User: A phenylalanine on a strand of heat shock protein HslJ lies at the site where a nanobody is modelled to dock.

The target sequence is: MRRSTALSLALATTLACAAGAARSAETISGGEWLVIAQDGVRVSYEASFAIDADGQISGKAPCNRYFGPNQAELPALALTAIASTRMACDRMADEHAYLTALGAMTGAEIRGETLVLTGPDDSSLEFSRDPGSKSLVCDTCGG

The starting nanobody is: EVQLVESGGGVVQPGGSLRLSCVASRIDSDDWIMAWYRQTPGNQRDWLATIAADGSTYYADSVKGRFTVSRDNAKNTVYLQMNSLRPEDTALYYCRDQPNGYWGQGTLVTVSS

Predicted starting complex, target first:
Amino acid sequence: MRRSTALSLALATTLACAAGAARSAETISGGEWLVIAQDGVRVSYEASFAIDADGQISGKAPCNRYFGPNQAELPALALTAIASTRMACDRMADEHAYLTALGAMTGAEIRGETLVLTGPDDSSLEFSRDPGSKSLVCDTCGG
Amino acid sequence: EVQLVESGGGVVQPGGSLRLSCVASRIDSDDWIMAWYRQTPGNQRDWLATIAADGSTYYADSVKGRFTVSRDNAKNTVYLQMNSLRPEDTALYYCRDQPNGYWGQGTLVTVSS
């Protein structure tokens, strides 16, 4: 007979995930999320992600802005209808990889200050709400 | 500032057709993305269709094959052709300027006998 402690640990883990999921749905929407990693590997490009109260996603991929509906309800994702602007730049391969990965994501979870989107075969995209340094960089000093 | 005005709503019988129009006061360039949504009371807006700057179109499964989005850049107008209408298509229909987040006022479509 396995001890109740083993079941308690499993239940505590399950409960924490369930509680995080409920709060994640309330805290995922609004504001900007900045990509930091794909499939556990830090990315070398910049991209952002947001989802609003109506379930509409938007953001800036490496070259283009993109927009589409979440056709599921948070924390579930169905992002199969993403439209983007048509700017070409030297990061198009990164953009293709990012948008392709994003379109395959099926769930969202907050882990501390990180948004983690998950998909099939352990695929993932990780985002930070505000890395601080990016908003403090002089993007607007010249203008 | 962009203002969006929808028109073309009305009462139609099941199986009928309507064409909605969305006139924008200004389109910044050919690089604009417009979408159609609909809403019933007490519910969030449902996405229906998107037309991107390059003319690519996207449709929700619930309307694919029945609705067609198109545009006329010379008139700053986006259209939603709705065919084979069903009672569940009854809703307030909105257009949205996706990059700028502007919504129109909506036009009512009622599908009933």

How should I read the trials?

Expert: All structures and outcomes are computed predictions, and none has experimental confirmation. Each trial alters the nanobody and is compared with the parent sequence, the best design so far. Numbering runs sequentially along each chain, not by an antibody scheme.

User: The first trial changes isoleucine 33 to leucine and aspartate 54 to tyrosine. In CDR1, Ile33 rests against target Phe67, Ala83, Ser84 and Thr85; in CDR2, Asp54 forms a salt bridge with target Arg86. True or false: predicted binding weakens.

Expert: True, it becomes far weaker, with no reliable docking. Altered branching at 33 or lost charge at 54 could be responsible.

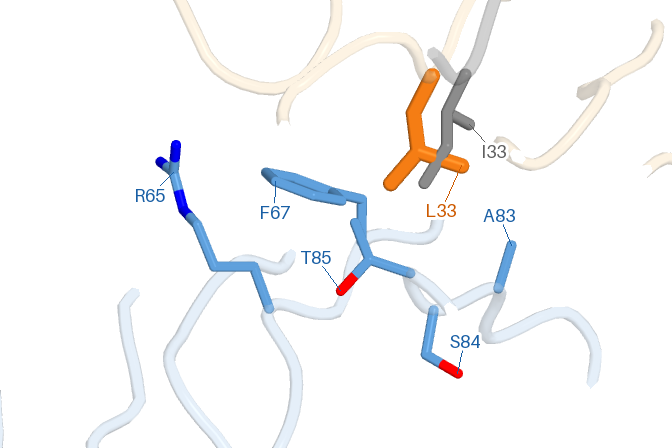
Isoleucine 33 to leucine near target Phe67 and Ala83 to Thr85, with the old side chain gray, the new one orange and target residues blue. Each close-up shows one of several predicted models, with close polar atoms joined by dashes; some don't hold up in repeat predictions, and the text doesn't count them.

User: Next come aspartate 54 to glutamate, at that salt bridge, and serine 56 to isoleucine, a CDR2 position without steady target contact. Tell me whether predicted affinity rises or falls.

Expert: It rises, and this becomes the parent sequence. Glu54 keeps the bridge and binder Ala53 now meets target Arg86, while Ile56 finds no steady partner. Glutamate's longer reach may help, but this trial cannot separate the substitutions.

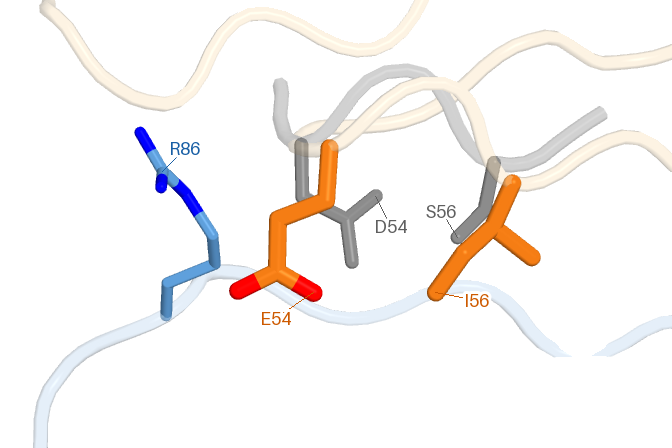
Aspartate 54 to glutamate and serine 56 to isoleucine, with target Arg86.

User: CDR1's Asp31 touches target Thr85 and Arg86. CDR2's Tyr58 covers target Ala81 to Ala83 and hydrogen-bonds to the Ile82 backbone. Do aspartate 31 to glycine and tyrosine 58 to leucine strengthen the modelled hold?

Expert: No, it gets much weaker. Gly31 only grazes Thr85, and Leu58 keeps both alanines but loses Ile82. Both smaller residues probably leave this target loop less well covered.

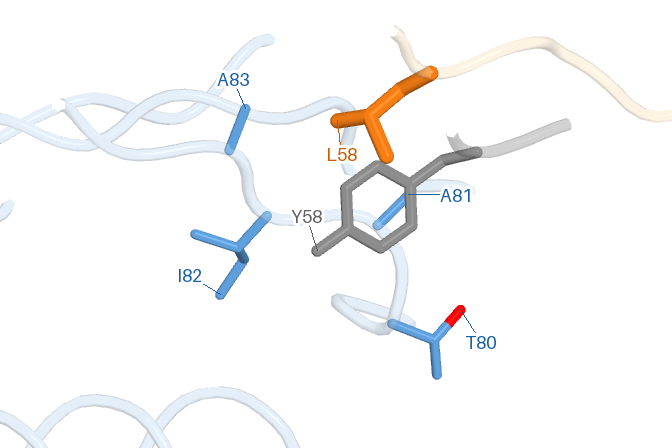
Tyrosine 58 to leucine beside target Thr80 to Ala83.

User: CDR2's Ala52 brushes target Ala83. CDR3's Pro99 lies against target Phe67, with a backbone hydrogen bond to target Arg65. Do alanine 52 to valine and proline 99 to alanine compromise predicted binding?

Expert: Yes, severely, leaving no dependable pose. Valine's branch may fit poorly, or alanine may offer Phe67 too little surface.

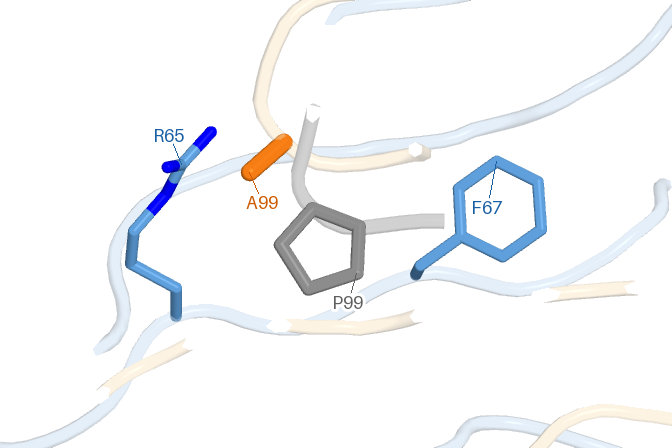
Proline 99 to alanine near target Arg65 and Phe67.

User: Would glutamate 54 to aspartate, shortening the acid paired with target Arg86, help or hurt the computed interaction?

Expert: Neither, really, so Glu54 stays. Asp54 touches Arg86 without the salt bridge, and binder Ala53 loses its contact there. This hints that Ile56 contributes to the earlier gain, though its contacts do not explain how.

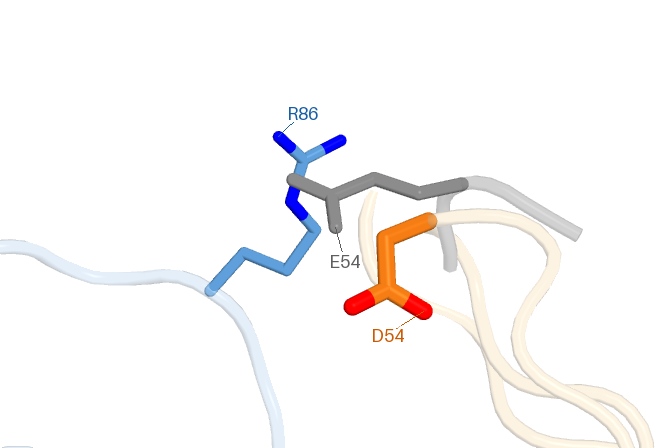
Glutamate 54 to aspartate beside target Arg86.

User: In CDR1, Asp30 skims target Arg86, while Asp31 contacts it and Thr85. True or false: aspartate 30 to tyrosine with aspartate 31 to tryptophan weakens predicted binding.

Expert: True, it becomes weaker. Tyr30 reaches target Met87 and Trp31 keeps Thr85, but neither touches Arg86. The rings seem a poor trade for negative charge near an arginine.

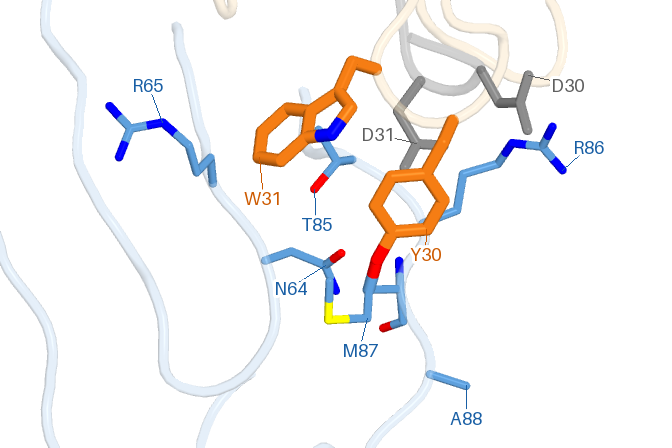
Aspartate 30 to tyrosine and aspartate 31 to tryptophan near target Thr85, Arg86 and Met87.

User: Binder Ala53 and Glu54 both meet target Arg86, the latter through its salt bridge. Tell me whether alanine 53 to valine with glutamate 54 to tryptophan gains or loses predicted affinity.

Expert: It loses a great deal. Both new residues still touch Arg86, but the bridge is gone. Since aspartate is tolerated without a bridge, added bulk or loss of the negative charge itself is the likelier cause.

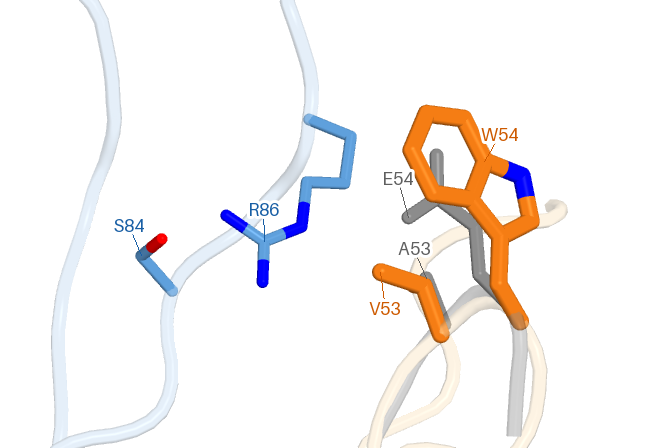
Alanine 53 to valine and glutamate 54 to tryptophan near target Ser84 and Arg86.

User: Now glutamate 54 to aspartate, at target Arg86, joins glutamine 98 to aspartate, where CDR3 leans on target Phe67. Does the modelled hold strengthen?

Expert: No, it weakens sharply, and no convincing complex forms. Asp54 alone is tolerated, which implicates Asp98. Burying a carboxylate against a phenyl ring probably costs it water with nothing in return.

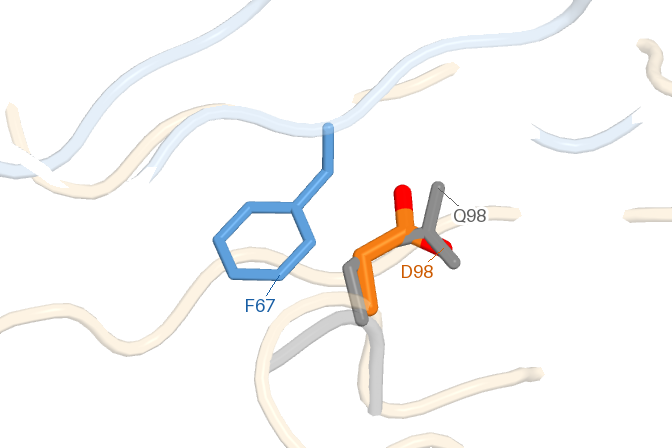
Glutamine 98 to aspartate, laid onto the parent's pose beside target Phe67.

User: Asp31 contacts target Thr85 and Arg86, and Pro99 contacts target Phe67 and Arg65. Do aspartate 31 to glycine and proline 99 to aspartate compromise predicted binding?

Expert: Yes, badly. Gly31 has no steady contact, and Asp99 stays on Phe67 but loses the Arg65 hydrogen bond. Binder Gln44 also loses a hydrogen bond to the target's Ala53 backbone, and binder Ala53 leaves Arg86. Removing an acid near the arginine and adding one near the ring could each be costly.

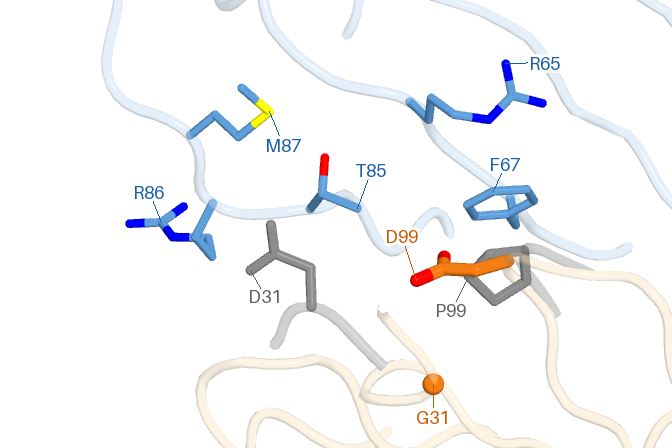
Proline 99 to aspartate and aspartate 31 to glycine near target Arg65, Phe67, Thr85 and Arg86.

User: Would glutamine 98 to valine, at the contact with target Phe67, help or hurt the predicted interaction?

Expert: Help, and Val98 enters the parent sequence. It meets the same ring, and its nonpolar side chain presumably suits that surface better than a polar amide.

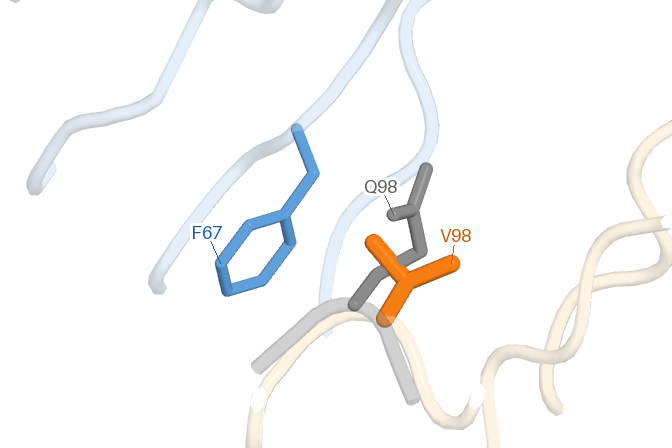
Glutamine 98 to valine beside target Phe67.

User: Tyr58 spans target Ala81 to Ala83 and hydrogen-bonds to the Ile82 backbone. True or false: tyrosine 58 to valine weakens predicted binding.

Expert: True, it becomes far weaker, with no trustworthy placement on the target. Valine is probably too short to cover the stretch under the ring.

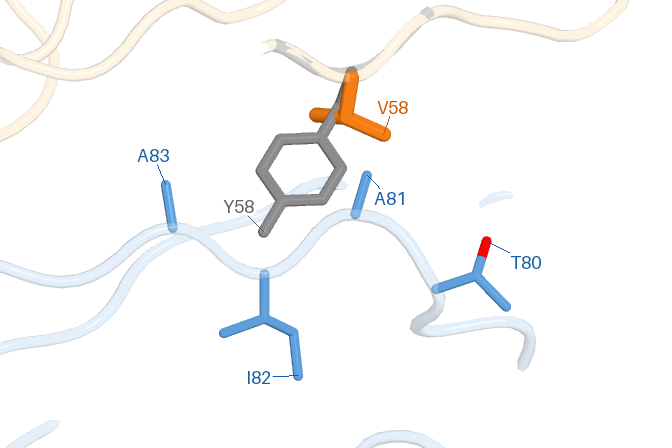
Tyrosine 58 to valine, laid onto the parent's pose near target Thr80 to Ala83.

User: Val98 sits against target Phe67. Tell me whether valine 98 to alanine gains or loses predicted affinity.

Expert: It loses affinity. Ala98 still touches Phe67, and binder Arg96 now reaches that ring and pairs with target Asp52. However, binder Ile33 leaves Phe67, binder Trp47 leaves target Gln71, and Glu54 loses its salt bridge. Alanine seems to underfill the space, letting the interface shift.

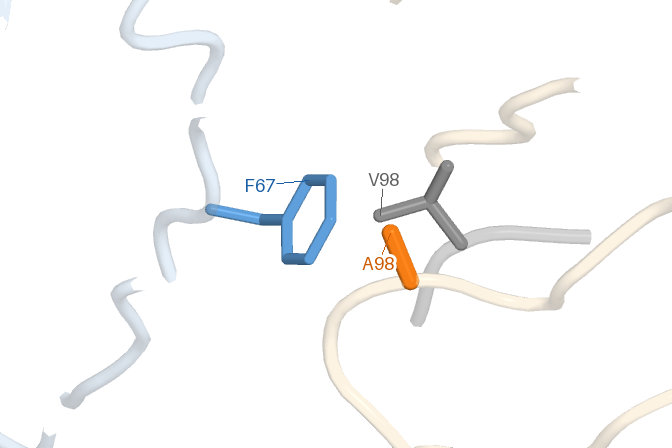
Valine 98 to alanine beside target Phe67.

User: Ile56 only grazes target Arg86, and CDR3's Arg96 only grazes target Gln56. Do isoleucine 56 to aspartate and arginine 96 to tyrosine strengthen the modelled hold?

Expert: No, it becomes much weaker, and the docking is uncertain. Such light contacts do not explain this, and neither substitution can be singled out.

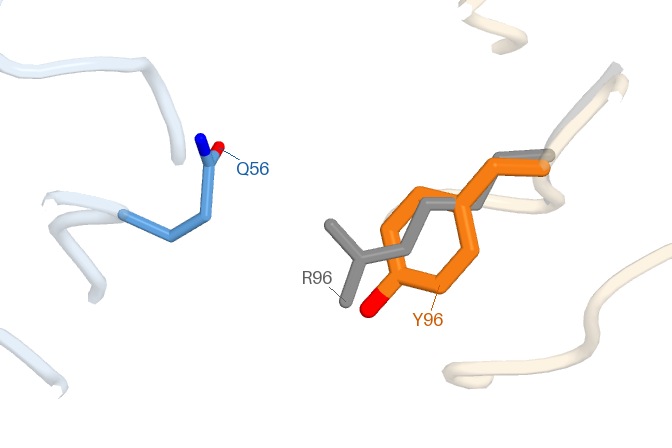
Arginine 96 to tyrosine near target Gln56.

User: Ala52 brushes target Ala83, and Pro99 rests on target Phe67. Do alanine 52 to glutamine and proline 99 to isoleucine compromise predicted binding?

Expert: No, it's an improvement, and both join the parent sequence. Gln52 lies against Ala83 and hydrogen-bonds to the target's Ser84 backbone. Ile99 spans Phe67 and target Thr85, and binder Asp31 regains contact with target Arg86. An amide reaching exposed backbone and a larger hydrophobe by the ring are both plausible contributors.

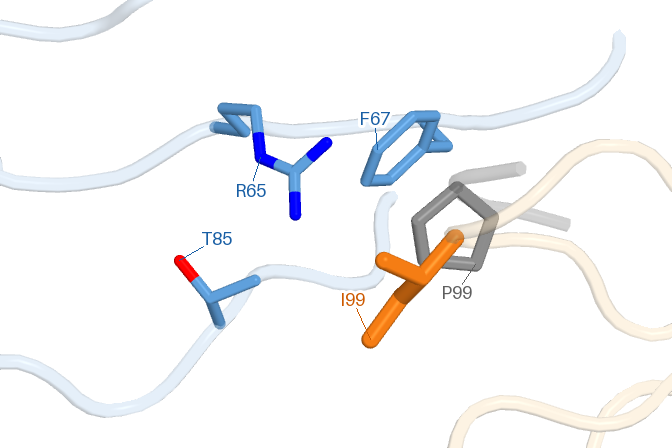
Proline 99 to isoleucine near target Arg65, Phe67 and Thr85.

User: Asp30 now makes a backbone hydrogen bond to target Arg86, while Tyr58 covers target Ala81 and Ile82 and bonds to the latter's backbone. Would aspartate 30 to glutamate with tyrosine 58 to phenylalanine help or hurt the computed interaction?

Expert: Neither, really, and the parent sequence stands. Glu30 has no steady contact, and Phe58 loses the hydrogen bond but adds target Ala83. Both hydrogen bonds appear dispensable.

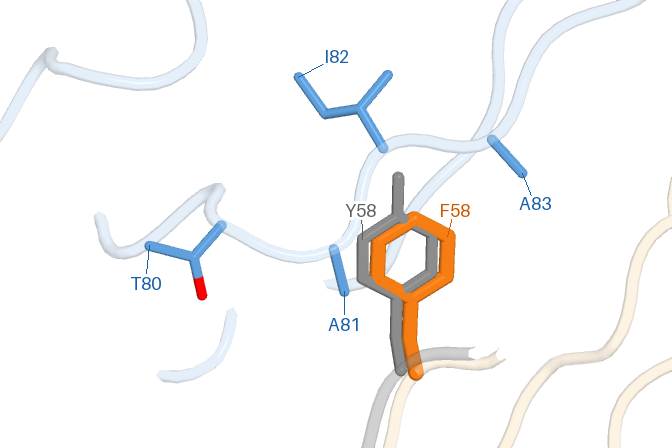
Tyrosine 58 to phenylalanine beside target Thr80 to Ala83.

User: True or false: tyrosine 58 to phenylalanine alone, removing the hydroxyl at the contact with target Ala81 and Ile82, weakens predicted binding.

Expert: False; it barely shifts, and Tyr58 is kept. Phe58 covers target Ala81 to Ala83. Set against the leucine and valine variants, this suggests the ring matters more than the hydroxyl.

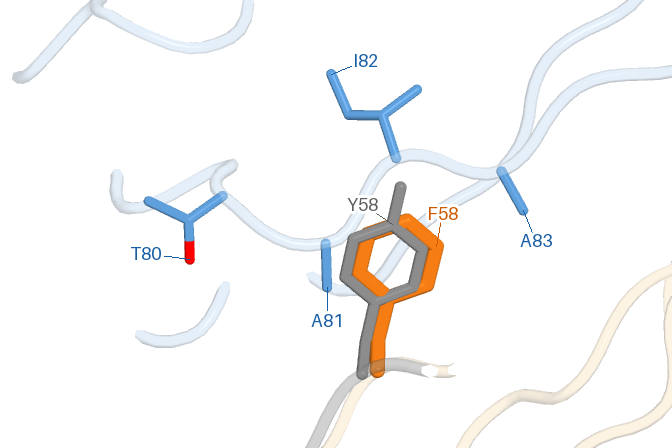
Tyrosine 58 to phenylalanine as a single substitution, with target Thr80 to Ala83.

User: Which design is best overall?

Expert: The one carrying Gln52, Glu54, Ile56, Val98 and Ile99. It is predicted to bind far better than the start, with a confidently modelled interface.

Its sequence is: EVQLVESGGGVVQPGGSLRLSCVASRIDSDDWIMAWYRQTPGNQRDWLATIQAEGITYYADSVKGRFTVSRDNAKNTVYLQMNSLRPEDTALYYCRDVINGYWGQGTLVTVSS

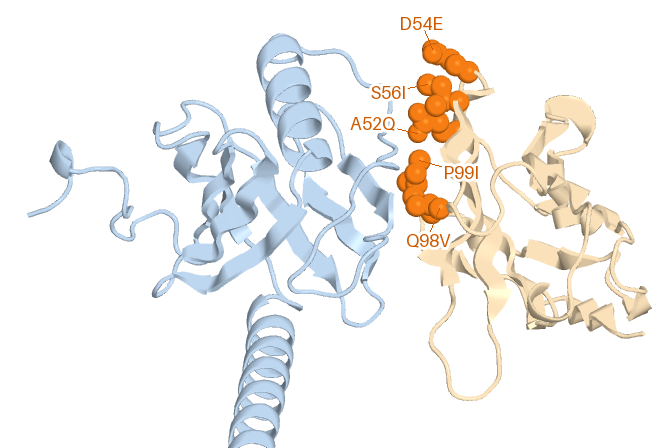
The final complex, with the target pale blue, the binder pale orange and side chains that differ from the start as orange spheres.

User: What does this target want from a binder?

Expert: The predictions favor branched nonpolar side chains around target Phe67, supplied by Ile33, Val98 and Ile99. They favor an aromatic ring at binder position 58 over target Ala81 and Ile82, and acids at binder positions 31 and 54 near target Arg86. Binder Gln52 adds a hydrogen bond to the target's Ser84 backbone. In the framework, Tyr37 bonds to target Gln56 and Trp47 covers target Pro69, Gln71 and Ala81, though neither is varied.

The predictions disfavor aspartate or alanine at binder position 98 and valine at 58. With less certainty, because these substitutions come in pairs, they also disfavor aspartate or alanine at 99, leucine at 58, glycine at 31, and bulky aromatics in place of the acids around target Arg86.